# Reading a minibinder interface on a diguanylate cyclase

## The surface under the binder

The binder covers a patch where one helix of the target lies beside a β-strand, with loops at the rim. The helix offers a prominent arginine, the strand offers small hydrophobic side chains and open backbone, and the nearest loop carries an aspartate. The target is a diguanylate cyclase from Gammaproteobacteria, one of the enzymes that make the bacterial messenger cyclic di-GMP. The binder is an 89-residue minibinder. No binding was measured here: the structures and the effects alike come from a structure prediction model.

Target sequence: MWPRAPAKNRFKRLQLLLIDIDNFKLVNDLYGHTAGDRLLVALSEMIRSALPDGAVAARLGGDEFAILLGRASNERILELGSALREQFHQAASQTFATPEAVTLSIGATLFDHPPTSLAALIEQGDTALYASKRGGRDSLRLVDRTLASSEPQRVR
Starting binder sequence: MSKKDRKKKFTIEINMKDDNGELMKITILANFTDDQLIAFGKFLLEEMKEAKKNGVIGVNLKPDLDPDFDDDTIAEFKDILKKILKLFE

Co-folded model of the target and the binder:
């Protein structure tokens, strides 16, 4: 069970990207685990290079990643997600014979009052990520929990 | 701009286990100033106290610190990591 965030962080607006590599098992099956590992390292470096000031990223296990941002506009987090998808597509196109299947699904979530535990934060962020995966993968979806409606939105 | 205000690469691999021996492996990536590194260390210590309450019985910490972090900052951060390890002794 994931531990709770400290109480002093309850009043900060928070933005979360959850990122998953589409068809990562297929990469391992077709190109071997060494190729899969190299892809994970490449994505980690892309994320680090793109981190805004004050942002923190985590690899949560397997092929899942998270980026936590303090206060930022909707355009800022969507720009970050879109840039990562484009950079990853370019890297996959240079590496694999069938790069179309090796893409990123990204869920962006905006919180005014984030939950107190990291596990709950990630669980609530899964709605946006799941919408991308269910909607055909290779997309960025936004759930804005600062609004009355929180339905996921497709982003270009 | 002072060296303490420059952002430096920080990575830490955190491996946690419970009574079943199951590990959660998380790798944190960030670009921190010296002050941000210490603030993160203090945050991590509080998170590990909660992890212990929730059944984590062991932790392994593998930091990778940019040598451009100030020597006193590195020492303070490593002291925080030692406090974290002591929670699980």
């Amino acid at each position: 069970m994931w531990p709770r965030a400290p109480a002093k962080n309850r009043f900060k607006r928070l933005q979360l990207l959850l990122i998953d590599i589409d068809n990562f098992k297929l990469v391992n099956d077709l190109y071997g685990h060494t190729a899969g590992d190299r892809l994970l390292v490449a994505l980690s470096e892309m994320i680090r290079s793109a981190l805004p000031d004050g942002a923190v990223a985590a690899r949560l296990g397997g092929d899942e990643f998270a980026i936590l941002l303090g206060r930022a506009s909707n355009e800022r987090i969507l720009e970050l997600g879109s840039a990562l998808r484009e950079q990853f597509h370019q890297a996959a196109s240079q590496t694999f014979a069938t790069p179309e299947a090796v893409t990123l699904s990204i869920g962006a979530t905006l919180f005014d009052h984030p939950p107190t535990s990291l596990a709950a934060l990630i669980e609530q962020g899964d709605t946006a990520l799941y919408a991308s995966k269910r909607g055909g993968r290779d997309s960025l979806r936004l759930v804005d929990r600062t609004l009355a409606s929180s339905e996921p939105q497709r982003v270009r | 701009m002072s060296k303490k205000d420059r952002k430096k690469k920080f990575t830490i691999e955190i491996n946690m286990k419970d009574d079943n021996g199951e590990l959660m492996k998380i790798t944190i990536l960030a670009n921190f100033t010296d002050d941000q590194l210490i603030a993160f260390g203090k945050f991590l210590l509080e998170e590990m106290k909660e992890a212990k309450k929730n059944g984590v019985i062991g932790v392994n910490l593998k930091p990778d610190l940019d040598p451009d972090f100030d020597d006193d900052t590195i020492a303070e951060f490593k002291d925080i990591l030692k406090k974290i390890l002591k929670l699980f002794e």

In the starting model, the binder's strand 2 runs along the target's strand. Binder Thr27 and Leu29 pair backbone to backbone with target Arg59 and Ala57, and Leu29 also rests against Ser44 and Arg48 of the target helix. Strand 1 reaches Arg48 through Lys9, Phe10 and Thr11. Binder Lys7 forms a salt bridge with target Asp53, and binder Phe32 sits against target Val56. This design is the first template, and each variant below is compared with the template of its moment.

## Helix 1 and the first two strands

A39D and E47Q, both on binder helix 1, are together expected to improve binding. Neither original side chain has a steady partner on the target. Asp39 now lightly meets Trp2 and Pro3, while the Gln47 side chain hydrogen-bonds to the backbone of Thr116 and Leu118. These new polar contacts with a loop probably help, though the pair cannot show which edit matters. Both edits enter the template.

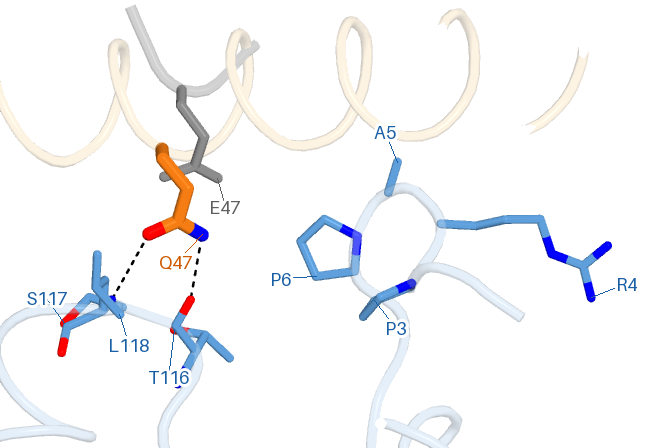
Close-up of E47Q, with the old side chain in gray, the new one in orange and target residues Pro3 to Pro6 and Thr116 to Leu118 in blue. In every panel, a dashed line is a polar contact in that particular model; the text counts only contacts that most of the models share.

On strand 1, variant F10H, T11V behaves in the model as a severely compromised binder. In the template, the Phe10 backbone and Thr11 both hydrogen-bond to target Arg48, and both links vanish. Leu29 and Ala30 also lose contacts with Arg48. Lys9 picks up a salt bridge with Glu45 but sits near Arg48, a like charge, and Asn31 gains a hydrogen bond to Arg48. One plausible factor is that valine, unlike threonine, has no polar group to offer the arginine. The edits are not separated, and the template stays as it was.

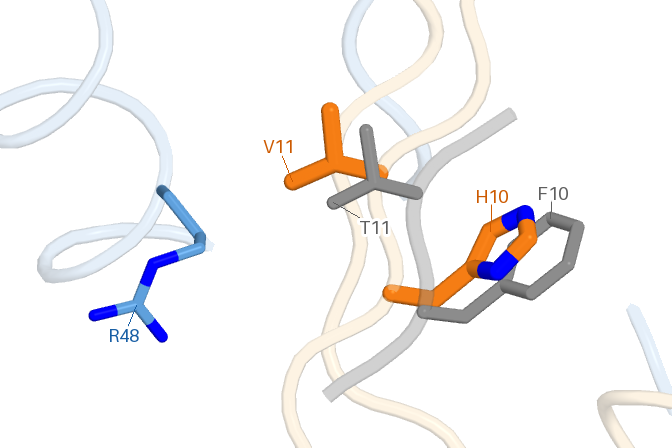
Close-up of F10H and T11V beside target Arg48.

F32H, on strand 2, is strongly unfavorable for binding, according to the prediction. Phe32 lies against target Val56, and His32 makes only slight contact with it. The likely reason is polarity and size: histidine is smaller and more polar than phenylalanine, a poorer match for a valine. As the only edit, it accounts for the whole predicted loss, and Phe32 remains.

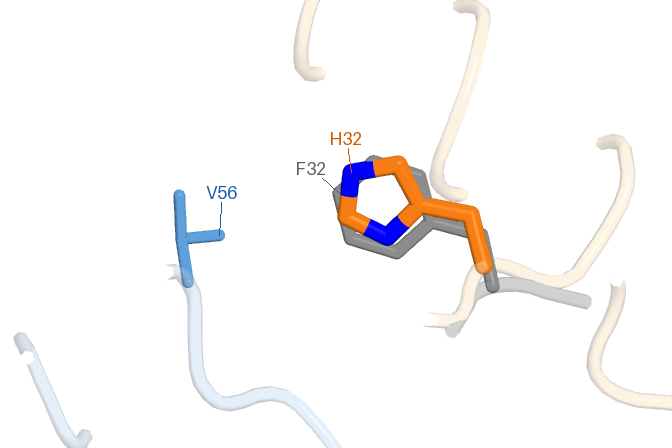
Close-up of F32H beside target Val56.

Consequence of Q36D, F40L and E46L, all on helix 1: weakened binding, by prediction. Gln36 lightly touches Asp53 and Gly54, whereas Asp36 settles against Trp2. Phe40 already lies on Trp2, and Leu40 still does. Position 46 has no steady target contact before or after. On strand 2, Ile28 loses its contact with Ala58. Leucine may cover the tryptophan less well than an aromatic ring, but the contacts do not single out a culprit. None of the three edits is kept.

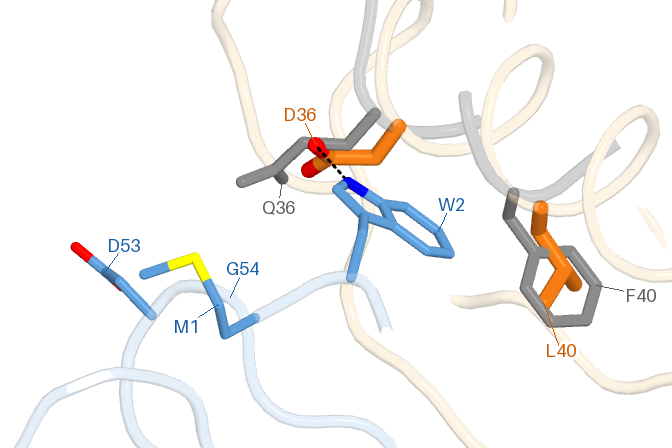
Close-up of Q36D and F40L with target residues Met1, Trp2, Asp53 and Gly54.

## Strand 2 along the target strand

As a result of L29R and E46R, predicted affinity drops sharply. Leu29 touches Ser44 and Arg48 and pairs through its backbone with Ala57; Glu46 has no steady partner. The model does not place this variant reliably on the target, so its new contacts cannot be read. A plausible reason is charge, since Arg29 would bring a second positive group towards target Arg48. E46R may contribute too, and the template keeps Leu29 and Glu46.

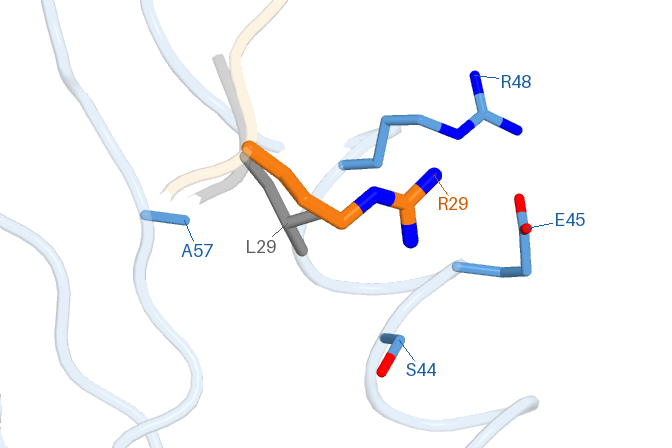
Close-up of L29R with target residues Ser44, Glu45, Arg48 and Ala57.

The I26V variant's predicted affinity for the target is maintained. Ile26, on strand 2, makes light contact with Ala58, Arg59, Leu60 and Leu118. Val26 keeps the first three and gives up Leu118. The two side chains are both hydrophobic and differ little in size, which probably explains the small effect. The template retains Ile26.

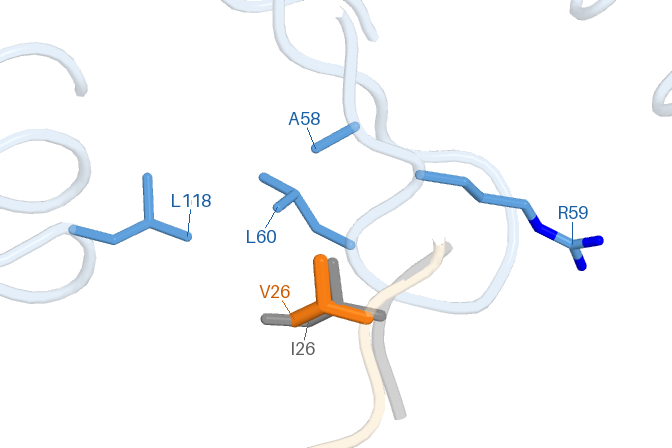
Close-up of I26V with target residues Ala58, Arg59, Leu60 and Leu118.

L29I is expected to leave binding as is. Ile29 holds on to Ser44, Arg48 and the backbone pairing with Ala57, and its side chain now meets Ala57 as well. Nearby, Asn31 gains a hydrogen bond to Arg48. Leucine and isoleucine are equal in size and similarly hydrophobic, so a near-even exchange is reasonable. Leu29 stays in the template.

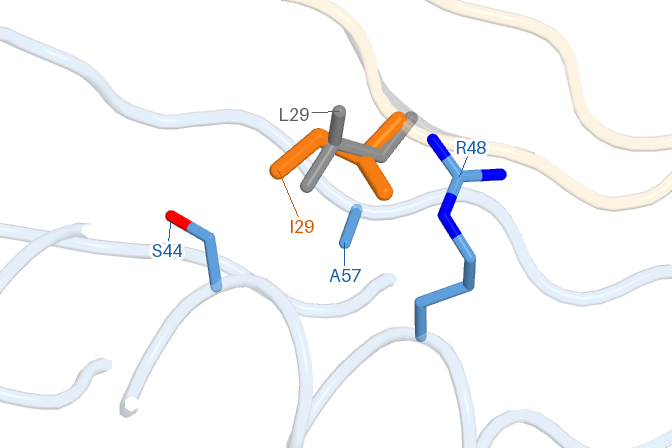
Close-up of L29I with target residues Ser44, Arg48 and Ala57.

## The Lys7 loop and strand 1

Variant K7P, F10P behaves as a severely compromised binder in the prediction. Lys7, in the loop before strand 1, bonds to Asp53 through opposite charges, and Pro7 has no steady target contact. Pro10 keeps the backbone hydrogen bond to Arg48. On strand 2, Ile26 gains contact with Leu60 while Ile28 loses Ala58. The missing positive charge opposite Asp53 is a likely part of the loss, although F10P may share in it. Neither edit is carried forward.

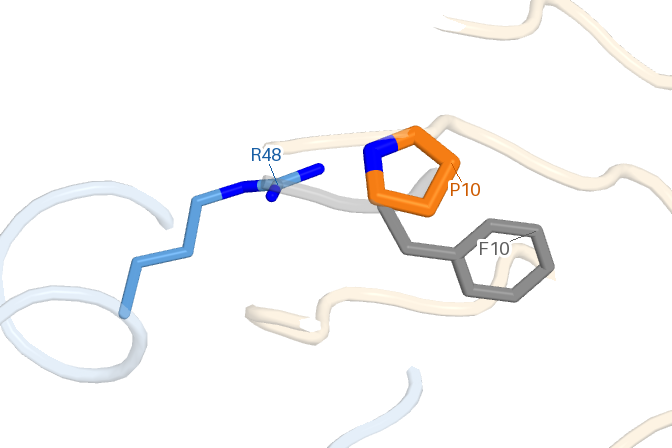
Close-up of F10P beside target Arg48.

F10H, now combined with E46Q, is unfavorable for binding in the model. The Phe10 backbone hydrogen bond to Arg48 disappears, leaving His10 only a faint contact with that residue. Position 46 again has no steady target contact in either form. Since Phe10 meets the target through its backbone, the more polar histidine may act indirectly, by unsettling the strand. That is an inference, and E46Q is not ruled out. The template does not change.

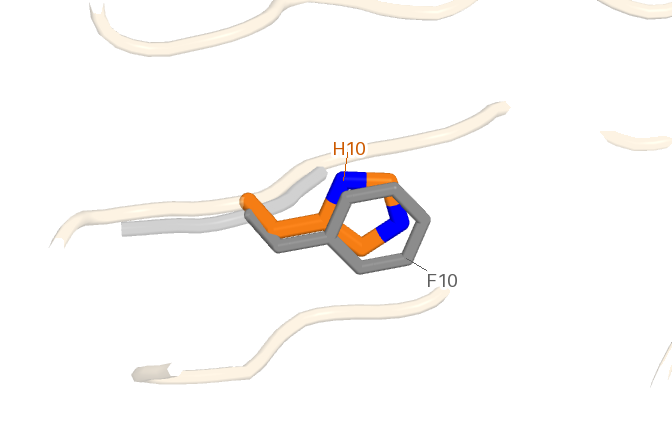
Close-up of F10H, with no target residue close enough to be drawn.

## Strand 2 and the rim of helix 1

Consequence of L29F: strengthened binding, as predicted. Leu29 touches Ser44 and Arg48; Phe29 reaches these and also Ile47, Ala57 and Ala58, while its backbone pairing with Ala57 survives. Ile28 loses contact with Ala58. The larger aromatic side chain probably covers more of the hydrophobic groove between the target's helix and strand. This is a single edit, so the predicted gain belongs to it, and Phe29 joins the template.

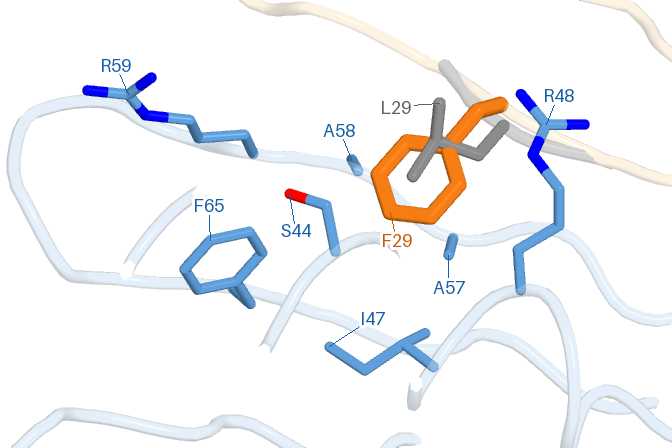
Close-up of L29F with target residues Ser44, Ile47, Arg48, Ala57, Ala58, Arg59 and Phe65.

As a result of T27E, predicted affinity holds. Thr27 pairs with target Arg59 backbone to backbone, and Glu27 does the same. The glutamate shows no added contact with the arginine side chain. Because the recorded link runs through the backbone, the side chain presumably matters little here. The template keeps Thr27.

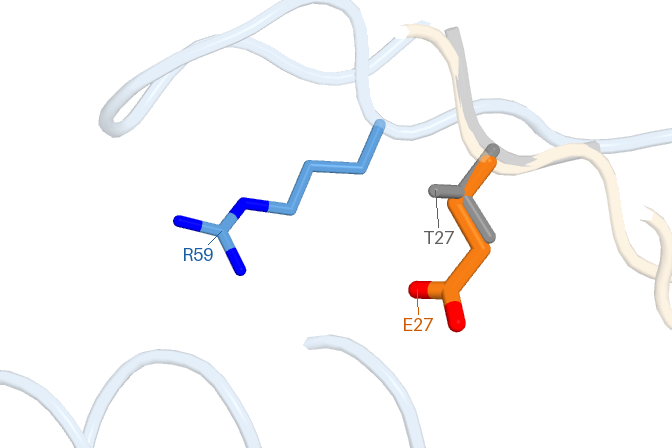
Close-up of T27E beside target Arg59.

The predicted affinity of variant A30P, D39N, E50R for the target decreases greatly. Pro30 keeps the backbone hydrogen bond to Arg48 but loses Ala30's contact with Val56. Asn39 loses Asp39's contact with Met1. Arg50 preserves Glu50's hydrogen bond and contact with Thr116 but not its contact with Ser117. Elsewhere, Gln36 loses its hydrogen bond to Asp53, while Lys7 settles closer to Asp53 and Phe29 to Arg59. Proline's rigid ring on strand 2 is one candidate cause, but these modest changes do not fully explain so large a drop. All three edits are dropped.

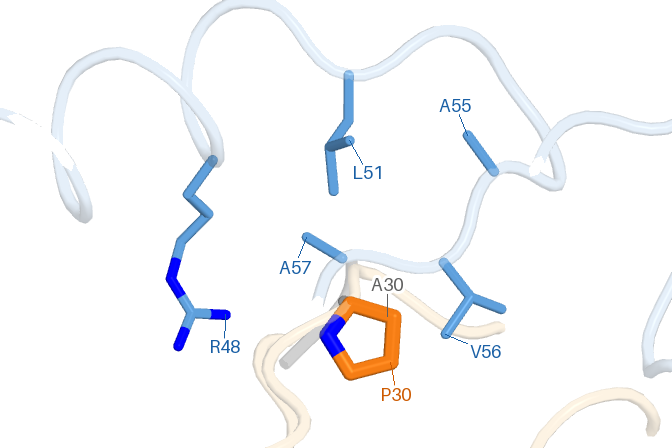
Close-up of A30P with target residues Arg48, Leu51, Ala55, Val56 and Ala57.

K25Y, I26R and E50D, taken together, are expected to leave binding as is. Tyr25 repeats Lys25's light contact with Arg59, Leu60 and Gly61. Arg26 stays against Leu60, as Ile26 does, and its side chain adds a hydrogen bond to that residue's backbone. Asp50 loses Glu50's hydrogen bond to Thr116 and only grazes Ser117. The added polar contact at position 26 may offset the shorter side chain at position 50. The template is unaltered.

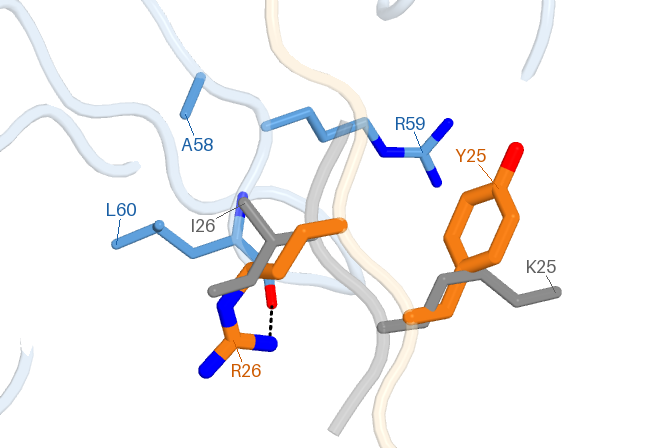
Close-up of I26R and K25Y with target residues Ala58, Arg59 and Leu60.

Variant Q47E behaves as a binder equivalent to the template, by prediction. Gln47 hydrogen-bonds to the backbone of Thr116 and Leu118 and rests against Leu118; Glu47 keeps only the hydrogen bond to the Leu118 backbone. Both side chains are polar and can hydrogen-bond, which may be enough here. The result also leaves open how much E47Q contributed when it arrived with A39D. Gln47 remains.

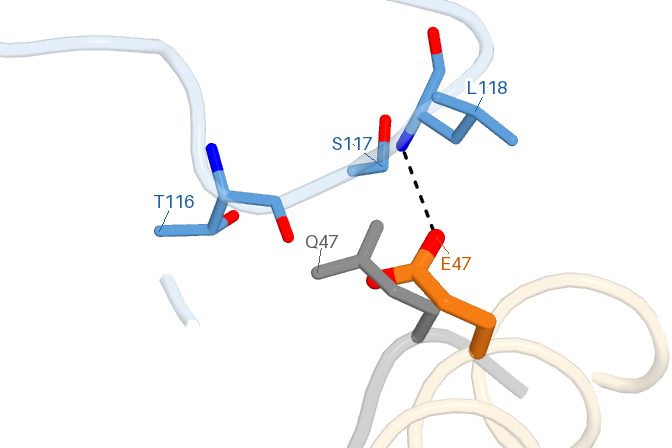
Close-up of Q47E with target residues Thr116, Ser117 and Leu118.

## Around Arg48 and the hydrophobic groove

K9E, K17V and I28P are, as a set, favorable for binding in the model. Lys9 lies against target Arg48, and Glu9 takes the same place. Position 17 has no steady target contact in either form, and Pro28 repeats Ile28's light contact with Val56, Ala57 and Ala58. The most plausible reason is charge: a negative side chain replaces a positive one beside an arginine. The contacts themselves hardly change, and the three edits are not separated. All of them enter the template.

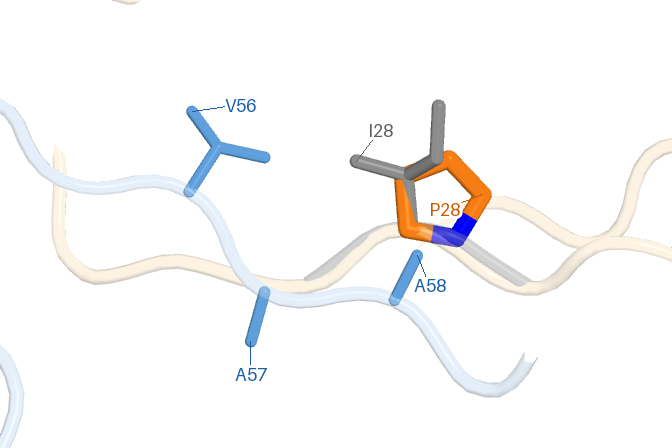
Close-up of I28P with target residues Val56, Ala57 and Ala58.

Consequence of E9D, F29A and F43P: severely weakened binding, by prediction. In the template, Glu9 lies against Arg48, Phe29 fills the groove from Ser44 to Phe65, and Phe43 on helix 1 covers Trp2. The variant has no dependable placement on the target, so its contacts cannot be compared. Alanine is probably too small to fill the space left by Phe29, though the other two edits may add to the loss. The template keeps all three original residues.

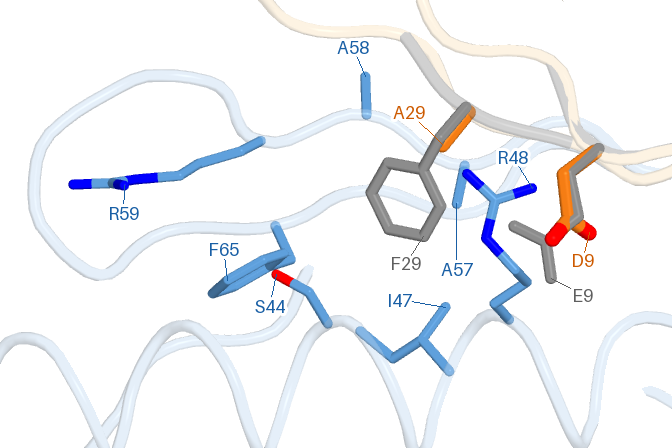
Close-up of F29A and E9D, with the variant laid onto the earlier design's pose, and target residues Ser44, Ile47, Arg48, Ala57, Ala58, Arg59 and Phe65.

As a result of I26W and Q36Y, predicted affinity decreases. Ile26 lightly touches Ala58, Arg59 and Leu60, whereas Trp26 lies firmly against Leu60, Leu118 and Ala119. Gln36 contacts Met1 and hydrogen-bonds to Asp53; Tyr36 moves to Arg4 and Gly54. Loss of the polar link to Asp53 may outweigh the larger surface at position 26, but the pair does not settle this. Ile26 and Gln36 stay.

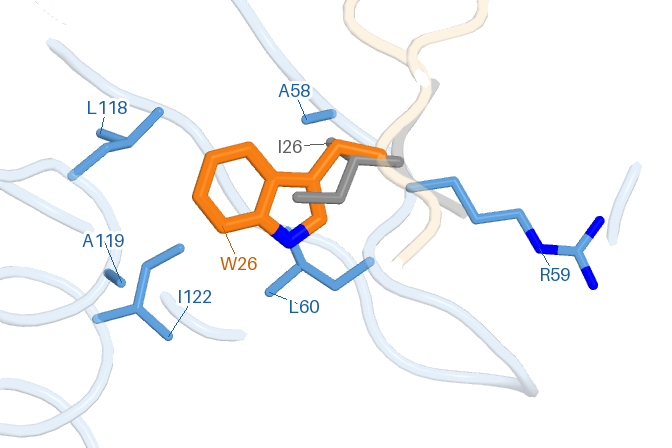
Close-up of I26W with target residues Ala58, Arg59, Leu60, Leu118, Ala119 and Ile122.

The best design is therefore the template that carries A39D, E47Q, L29F, K9E, K17V and I28P. It is predicted to bind far better than the starting design, with a confidently modelled interface.

Final binder sequence: MSKKDRKKEFTIEINMVDDNGELMKITPFANFTDDQLIDFGKFLLEQMKEAKKNGVIGVNLKPDLDPDFDDDTIAEFKDILKKILKLFE

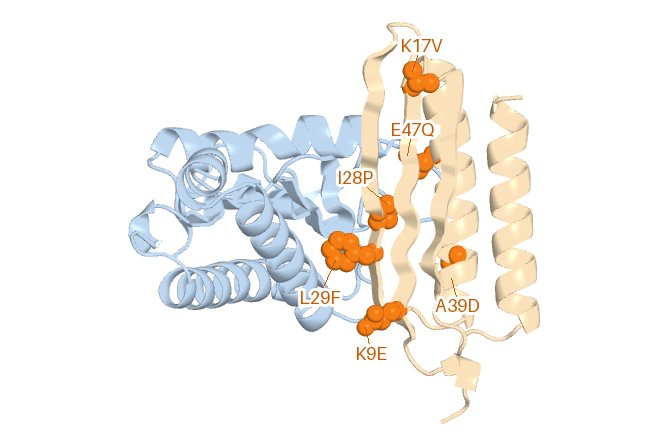
The whole final complex, with the target in pale blue, the binder in pale orange and the side chains that differ from the start as orange spheres.

## What this target wants from a binder

The predictions favor a large hydrophobic side chain at position 29, in the groove formed by Ser44, Ile47, Arg48, Ala57 and Ala58. Phenylalanine does better there than leucine, and isoleucine equals leucine. Arginine and alanine both appear in variants that fare far worse, though always with other edits. Position 32 favors phenylalanine against Val56, and histidine is a poor substitute.

Arg48 and Asp53 call for attention to charge and polarity. A glutamate at position 9 is a reasonable choice beside Arg48, though its benefit is not isolated. Thr11 and the Phe10 backbone also engage Arg48; every variant that changes Phe10 loses predicted affinity, always with a second edit present. Lys7 suits Asp53, and Gln36 can hydrogen-bond to the same residue. Replacements at both positions accompany losses, again in combination.

On helix 1, Phe40 and Phe43 offer aromatic cover for Trp2, and Asp39 forms a salt bridge with Arg4 in the final model. These are sensible features to keep, but no single edit proves their worth. Position 47 accepts glutamine or glutamate near the Thr116 to Leu118 loop.

Some sites are forgiving. Position 27 works through its backbone and tolerates glutamate, and position 26 accepts valine, or arginine in company. Proline needs care: it appears in losing combinations at positions 7, 10, 30 and 43, yet in a winning one at position 28. Above all, the predictions advise against placing extra positive charge beside Arg48, or small or polar side chains where Phe29 and Phe32 meet the hydrophobic surface.